# Shaping an antibody against a Caldimicrobium Rieske protein

The target is a Rieske domain-containing protein from Caldimicrobium, possibly a single domain of it: MKRRDFLKFLGFFSIGFFGFLGLQNLAYLSRPAPKKIFLSKSDLEKIKTLYLGEDFILVKKEIGYLSFSRRCPHLGCKLNFDPERELIVCPCHQSKFTLQGKFLEGPAKKDLRKIPSKLKDEGLEVELT

The starting antibody Fv, numbered sequentially along each chain: VH: QVQLQESGPGLVAPSQSLSITCTVSGFSLSDAKVNWVRQPPGKGLEWLGMIKDDGTTYYNSALKSRLSISKDNSKSQVFLKMNSLHTDDTARYYCARRYSGTMAYWGQGTTLTVSS VL: DIVLTQSPASLSASVGETVTITCRASGNINNRLAWYQQKQGKSPQLLVYYARILWDGVPSRFSGSGSGTQYSLKINSLQPDDFGSYYCQHNNNYPQTFGGGTKLEIK

Predicted starting complex, target first:
Amino acid sequence: MKRRDFLKFLGFFSIGFFGFLGLQNLAYLSRPAPKKIFLSKSDLEKIKTLYLGEDFILVKKEIGYLSFSRRCPHLGCKLNFDPERELIVCPCHQSKFTLQGKFLEGPAKKDLRKIPSKLKDEGLEVELT
Amino acid sequence: QVQLQESGPGLVAPSQSLSITCTVSGFSLSDAKVNWVRQPPGKGLEWLGMIKDDGTTYYNSALKSRLSISKDNSKSQVFLKMNSLHTDDTARYYCARRYSGTMAYWGQGTTLTVSS
Amino acid sequence: DIVLTQSPASLSASVGETVTITCRASGNINNRLAWYQQKQGKSPQLLVYYARILWDGVPSRFSGSGSGTQYSLKINSLQPDDFGSYYCQHNNNYPQTFGGGTKLEIK
């Protein structure tokens, strides 16, 4: 194999490799960013048993918080809270869930979807996916 | 970080009255329901009553005429009062916070002895 | 008032055995039943609520079951730390009575 042919061969593979890496970076950068919501320390201090956000629920624990989708696993209705029974309730078809997000009864037949959250010194970050 | 602690007189004569204080931390009494439970020596648990977040109370049917539960939200204190004590009121007295419909958090309890 | 009857009142078992404790209600309590563990000289600890749901941090060898008036607590593969007393309690209505208890002793 001539030296010139070998150098052409290496150049061809280098262009293909960096082209592939470039396409992977462009695909990664163009994907939608997760929506993030932040609750300050003062916001968190106002929470009694739970907080009903537009698309999420925060439940106050002994230490920290649990966060769930506010959409019922059945048909996506907005979930509400029954303060007497301390249950998360779907108003559409009466599915019920515990404060730990566990399915109790009704047509949903699934636990609430957990949403990532991170407790920081200045508050709580919730990542809607 | 949720904590409940009972304090009381320890020893009381028959026919007198009991007052036990439950001091709480890590939660607000304006948001919480607190139960009282007792346990005589070597015996089972007996539910005494509950105070709700709005101040509504419920009592053990057999003890209702002798019991009073109250609270002071600003002091983080719940009070159990019992009149006309008998020797069979000798027990360990607990307060417990209701969470998810059940008593998830308990104090260590305080012992009351009623002795003639 | 709802009366809860636990069986047995006392039980001896060895480490590694599986035991079942029952709780019978005098009326339908609609799965609103809790199980508590109490070790000698300690406060009660919640194990199971709504008849079948484990409280946070409770080992999976504990399980609750039942409906209506008949409920059970099962403990698989007993550990030394599981010996003590067990109580059921309902929260369907007031008063929220306890069962009489079951003492689980090492054989």

All the structures and binding effects here come from computation rather than experiment.

## 1. What comes of heavy Y99E, G101Y and Y105H with light R52L?

In heavy CDR-H3, Y99 hydrogen-bonds to the backbone of target K60 and rests on target L99, G101 bonds through its backbone to target E86, and Y105 lies against target E62. Light R52, in CDR-L2, hydrogen-bonds to the backbone of target F103 and L104.

By the score, the variant is far inferior to the starting design, which remains the baseline. No reliable bound structure emerges. Glutamate may be a poor substitute for a ring beside a leucine, and leucine cannot supply arginine's side-chain hydrogen bonds, but no single change can be blamed.

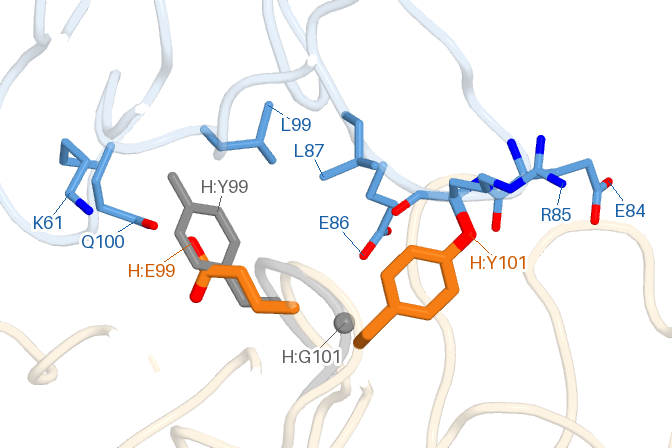
Heavy Y99E and G101Y near target E86, L87 and L99, with old side chains in gray, new ones in orange and target residues in blue. In every panel, a dashed line is a polar contact in that particular model; a bond that most other predictions lack is treated as absent in the text.

## 2. How do heavy G101Y and light D56Y fare together?

Heavy G101 offers only its backbone bond to target E86. Light D56, in CDR-L2, forms a salt bridge with target K61.

The pair is about level with the baseline and is not kept. Heavy Y101 settles on target L87, while light Y56 packs against target K61, L66 and Q100 and bonds to the backbone of target L99. Light L54 gains a backbone bond to target Q100. However, heavy R98 loses its salt bridge to target E86, heavy V2 leaves target E62, and heavy D53 approaches the like-charged target E84. Gains and losses may simply cancel.

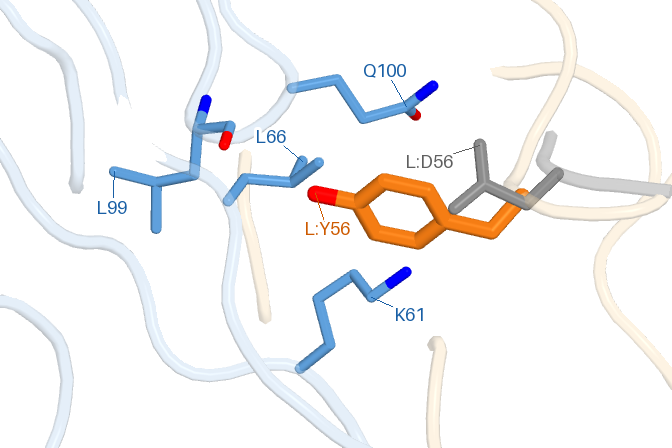
Light D56Y beside target K61, L66, L99 and Q100.

## 3. What happens with heavy Y99L and G101H?

These changes replace the tyrosine that touches target K60 and L99 and the glycine bonded to target E86.

The result is far inferior by the score, so the baseline stands. The model cannot place the antibody with confidence. Since step 2 accommodates a ring at heavy 101, suspicion leans toward losing heavy Y99, as in step 1, though histidine could bring problems of its own.

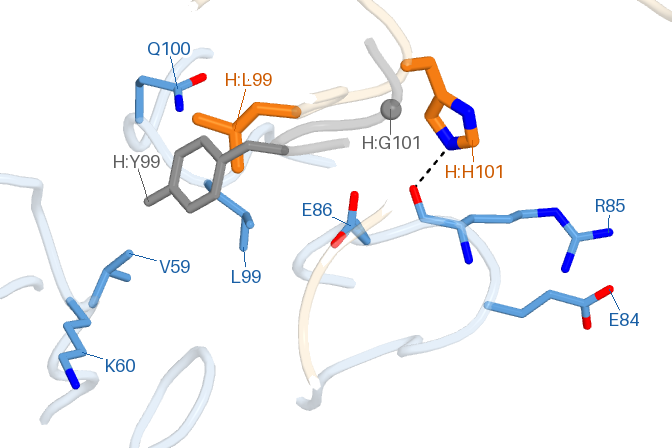
Heavy Y99L and G101H near target K60, E86 and L99.

## 4. What do heavy D31L and Y105N do alongside light R32K and Y94S?

Heavy D31, in CDR-H1, leans on target K48, and heavy Y105 on target E62. Light R32, in CDR-L1, presses against target R85 despite their shared charge, while light Y94, in CDR-L3, just grazes target E84.

This set proves far inferior and is dropped. With no dependable complex to inspect, the cause is uncertain, although removing two aromatic rings plausibly costs packing.

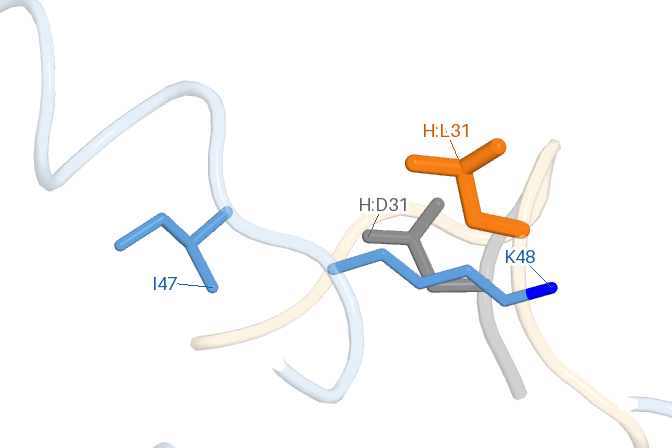
Heavy D31L next to target I47 and K48.

## 5. Where do heavy S100D and light D56Y lead?

Heavy S100, in CDR-H3, only brushes target E86 and L99. Light D56 still has its salt bridge to target K61.

The score rates this design far superior, and it becomes the baseline. Heavy D100 bonds through its backbone to target E86, packs on target T98 and L99, and hydrogen-bonds to the L99 backbone. Light Y56 lies against target K61 and Q100, and light L54 again bonds to target Q100.

Aspartate's short carboxylate is well suited to accepting a backbone hydrogen bond, which may anchor the loop, while tyrosine offers a broad face to long side chains. Neither change is tested alone, so they share the credit.

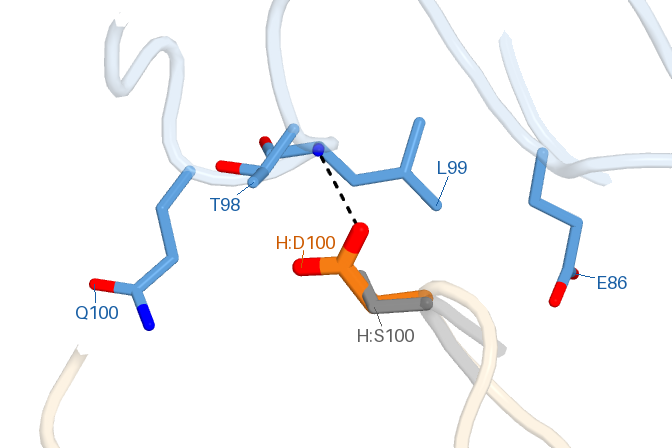
Heavy S100D among target E86, T98, L99 and Q100.

## 6. What follows from heavy D100N and light N91Y?

Heavy D100 now engages target E86, T98 and L99. Light N91, in CDR-L3, has no lasting contact with the target.

Against the new baseline, the pair is far inferior by the score and is discarded. The binding arrangement becomes uncertain. Asparagine keeps aspartate's size but loses its charge and one acceptor oxygen, which may weaken the anchor. Alternatively, the bulky light Y91 may crowd neighboring loops.

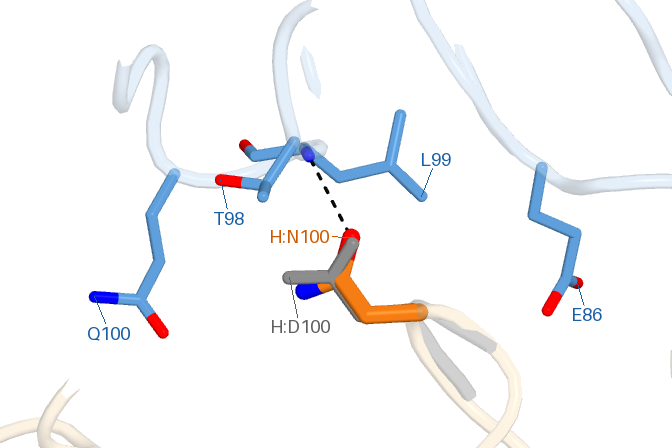
Heavy D100N with target E86, T98, L99 and Q100.

## 7. How does the design respond to heavy R98N and Y105Q with light R32Y and Y49T?

In this baseline, heavy R98 of CDR-H3 skims target E84, R85 and E86, and heavy Y105 covers target E62. Light R32 forms a salt bridge with target E105 while sitting near the positive target R85 and K96. Light Y49, a framework residue, hydrogen-bonds to target Q100.

A far inferior design results, and the baseline is unchanged. No convincing complex is predicted. Losing two arginines near target glutamates and shortening two tyrosines could each contribute.

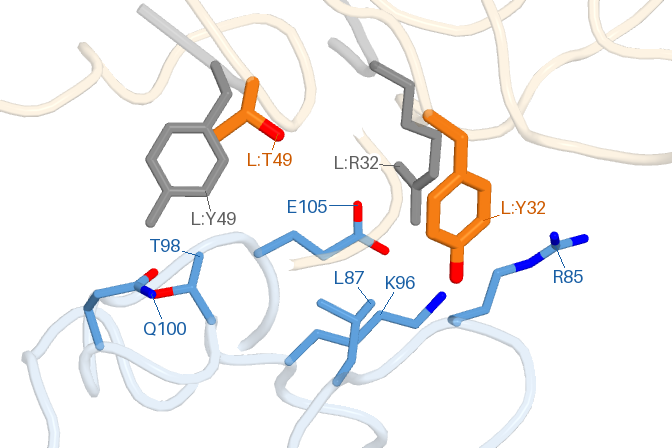
Light R32Y and Y49T near target R85, K96, Q100 and E105.

## 8. What is the effect of heavy D100T with light Y49N, Y50F and N92Q?

Heavy D100 holds target E86, T98 and L99, and light Y49 bonds to target Q100. Light Y50, in CDR-L2, packs on target T98 and L104, whereas light N92, in CDR-L3, makes no steady contact.

By the score, this combination is far inferior and is set aside. Heavy T100 keeps the backbone bond to target E86 and the packing on target L99, but loses the target T98 contact and the bond to the L99 backbone. Light N49 and Q92 touch nothing consistently. Light F50 preserves its packing and adds target L87, so the lost contacts at heavy 100 and light 49 look the likelier causes.

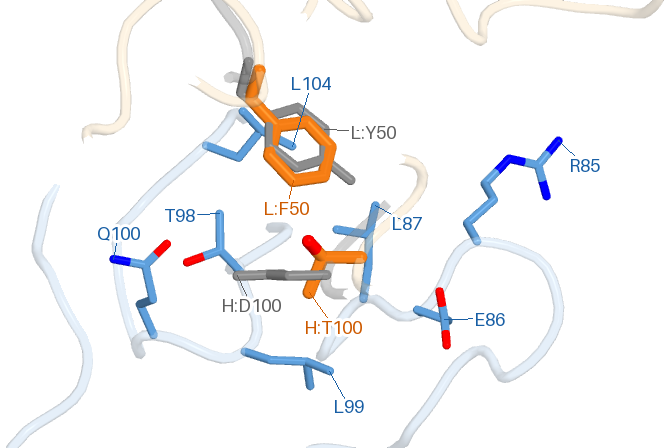
Light Y50F and heavy D100T around target E86, L87, T98, L99 and L104.

## 9. What does heavy D31H do by itself?

Heavy D31 rests against target K48.

The score is essentially unmoved, and the baseline keeps its aspartate. Histidine packs on the same lysine, suggesting that this contact does not depend on a negative charge.

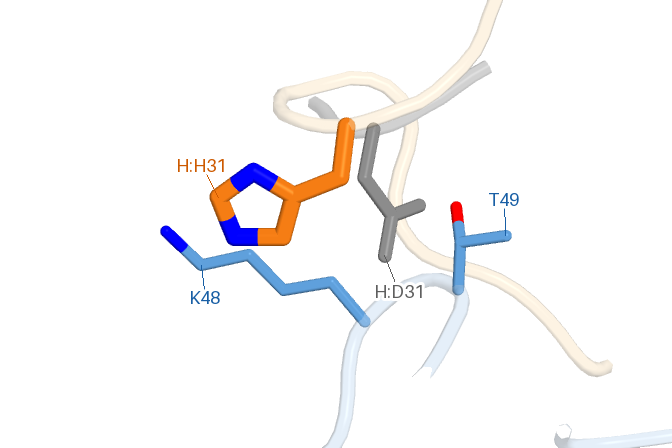
Heavy D31H beside target K48 and T49.

## 10. What about heavy D31N with light I53V?

Heavy D31 touches target K48, and light I53, in CDR-L2, packs on target K102.

The variant roughly ties with the baseline and is not adopted. Both new residues keep those partners, and light R32 picks up packing against target R85. Valine is one carbon smaller than isoleucine but apparently still covers enough of the lysine.

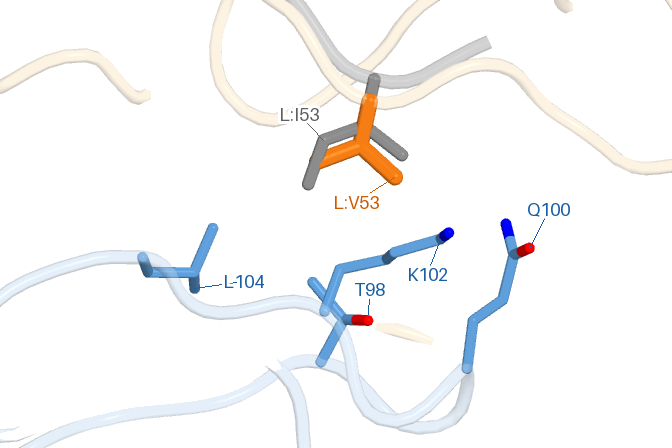
Light I53V near target Q100, K102 and L104.

## 11. How do heavy D31Q, K33W and D100N combine with light R52M?

In CDR-H1, heavy D31 meets target K48 and heavy K33 lightly touches target P83 and E84. Heavy D100 engages target E86, T98 and L99, and light R52 bonds to the backbone of target F103.

Together they are far inferior by the score, and none is retained. The prediction offers no trustworthy placement. Heavy D100N recurs from step 6 and the loss of light R52 from step 1, making both suspects, though the large tryptophan could also interfere.

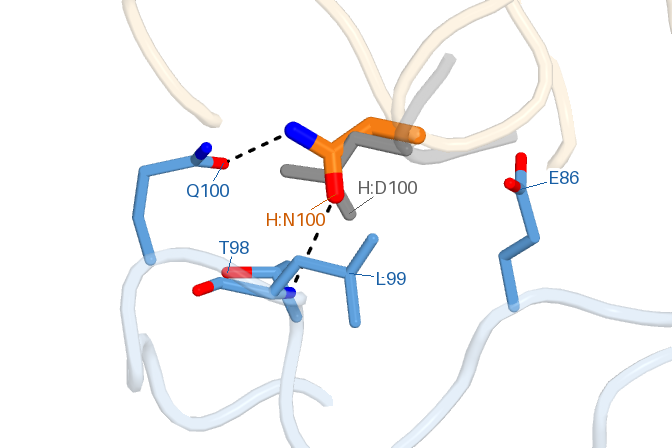
Heavy D100N alongside target E86, T98 and L99.

## 12. What results from heavy S30G and Y105H with light Y50M and I53M?

Heavy S30, in CDR-H1, has no regular target partner, and heavy Y105 lies on target E62. Light Y50 covers target T98 and L104, and light I53 covers target K102.

The baseline stays, as the score finds this variant far inferior. Its bound structure is too uncertain to read. Flexible methionines may pack less firmly than a ring and a branched side chain, and heavy Y105 is once again missing.

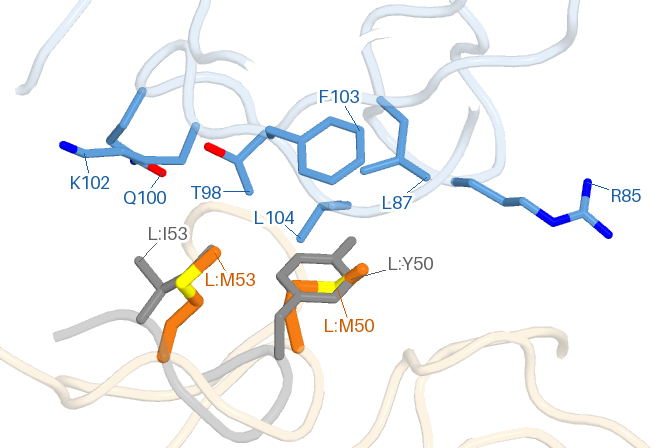
Light I53M and Y50M near target T98, K102 and L104.

## 13. What does light L54H do on its own?

Light L54, in CDR-L2, reaches target Q100 through a backbone hydrogen bond.

Histidine is superior by the score and joins the baseline. The gain belongs to this one change, yet the contacts do not explain it, because light H54 makes the same backbone bond. An effect on the loop's own shape is one possibility.

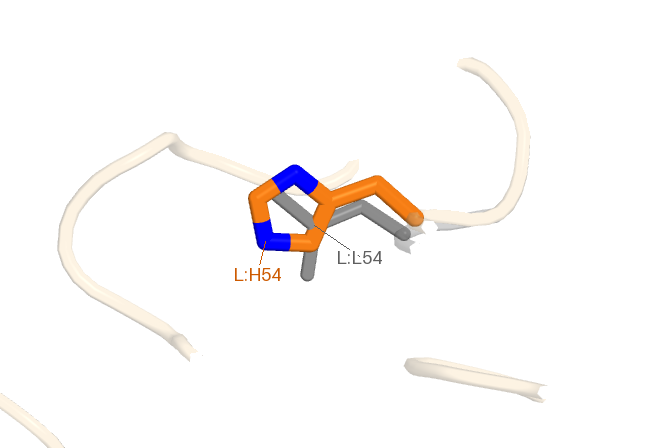
Light L54H, with no target residue close enough to be drawn.

## 14. What happens when heavy G101Y meets light N30R, N92D and Q96W?

Heavy G101 and light N92 bond through their backbones to target E86 and R85, respectively. Light N30, in CDR-L1, and light Q96, in CDR-L3, have no stable target contacts.

The score ranks this design superior, and all four changes enter the baseline. Heavy Y101 keeps the bond to target E86 and packs on target R85. That arginine also gains a salt bridge from light D92 and a hydrogen bond from light N93. Light R30 brings a like charge near it, and light W96 stays out of steady contact.

Surrounding an arginine with a ring and a carboxylate probably outweighs the added repulsion, though the contributions cannot be separated. Heavy G101Y also appears in steps 1 and 2 without an overall gain, so its value may depend on its neighbors.

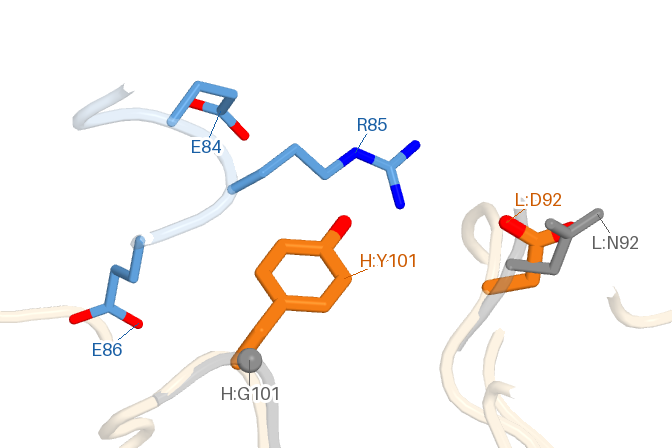
Heavy G101Y and light N92D around target E84, R85 and E86.

## 15. What difference does light A51S make?

Light A51 sits in CDR-L2 without a persistent target contact.

The two versions are about equal by the score, so alanine stays. Serine finds no target partner either, which probably leaves its hydroxyl with little to add.

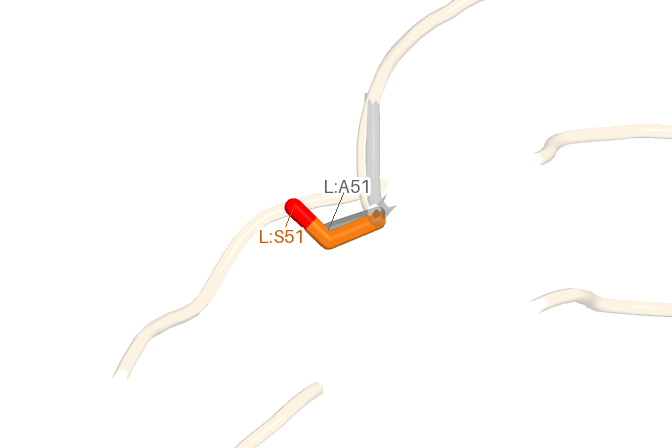
Light A51S, with no target residue near enough to be shown.

## The resulting design

The best design overall comes from step 14: VH: QVQLQESGPGLVAPSQSLSITCTVSGFSLSDAKVNWVRQPPGKGLEWLGMIKDDGTTYYNSALKSRLSISKDNSKSQVFLKMNSLHTDDTARYYCARRYDYTMAYWGQGTTLTVSS VL: DIVLTQSPASLSASVGETVTITCRASGNIRNRLAWYQQKQGKSPQLLVYYARIHWYGVPSRFSGSGSGTQYSLKINSLQPDDFGSYYCQHNDNYPWTFGGGTKLEIK

It carries heavy S100D and G101Y with light N30R, L54H, D56Y, N92D and Q96W. By the score it is far superior to the start, and its interface is predicted with confidence.

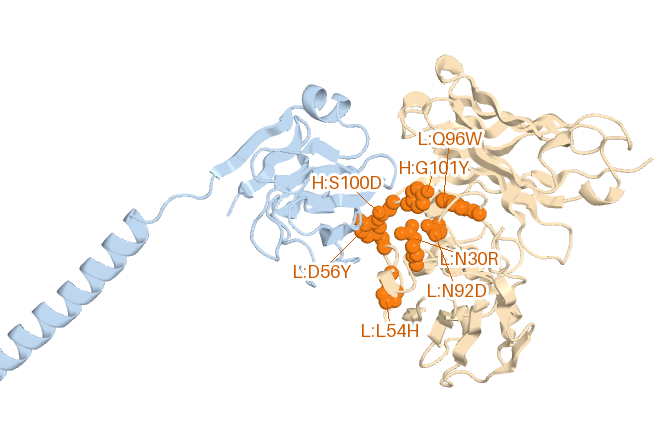
The whole final complex, with the target in pale blue, the antibody in pale orange and side chains that differ from the start as orange spheres.

## What does this target want from a binder?

The predictions favor a CDR-H3 fitted closely against target E86, T98 and L99, with aspartate at heavy 100 and tyrosines on either side. Heavy R98 and K52 supply positive charge for target E84, and R98 also pairs with target E86. Around target R85, the preferred design offers the ring of heavy Y101, the acid of light D92 and a hydrogen bond from light N93.

Along target Q100 to E105, the models favor light Y49 and R52 for hydrogen bonds, a ring at light 50, a branched hydrophobic residue at light 53 and light R32 for a salt bridge. Light Y56 packs on target K61 and Q100, and histidine beats leucine at light 54 for unclear reasons. Heavy 31 and light 51 tolerate modest substitutions.

The predictions argue against replacing heavy Y99, D100 or Y105, or light R32, Y49 or R52, and against removing the ring at light 50. Every variant that does so is far inferior, but each carries other changes too, so these are cautions rather than individually established requirements.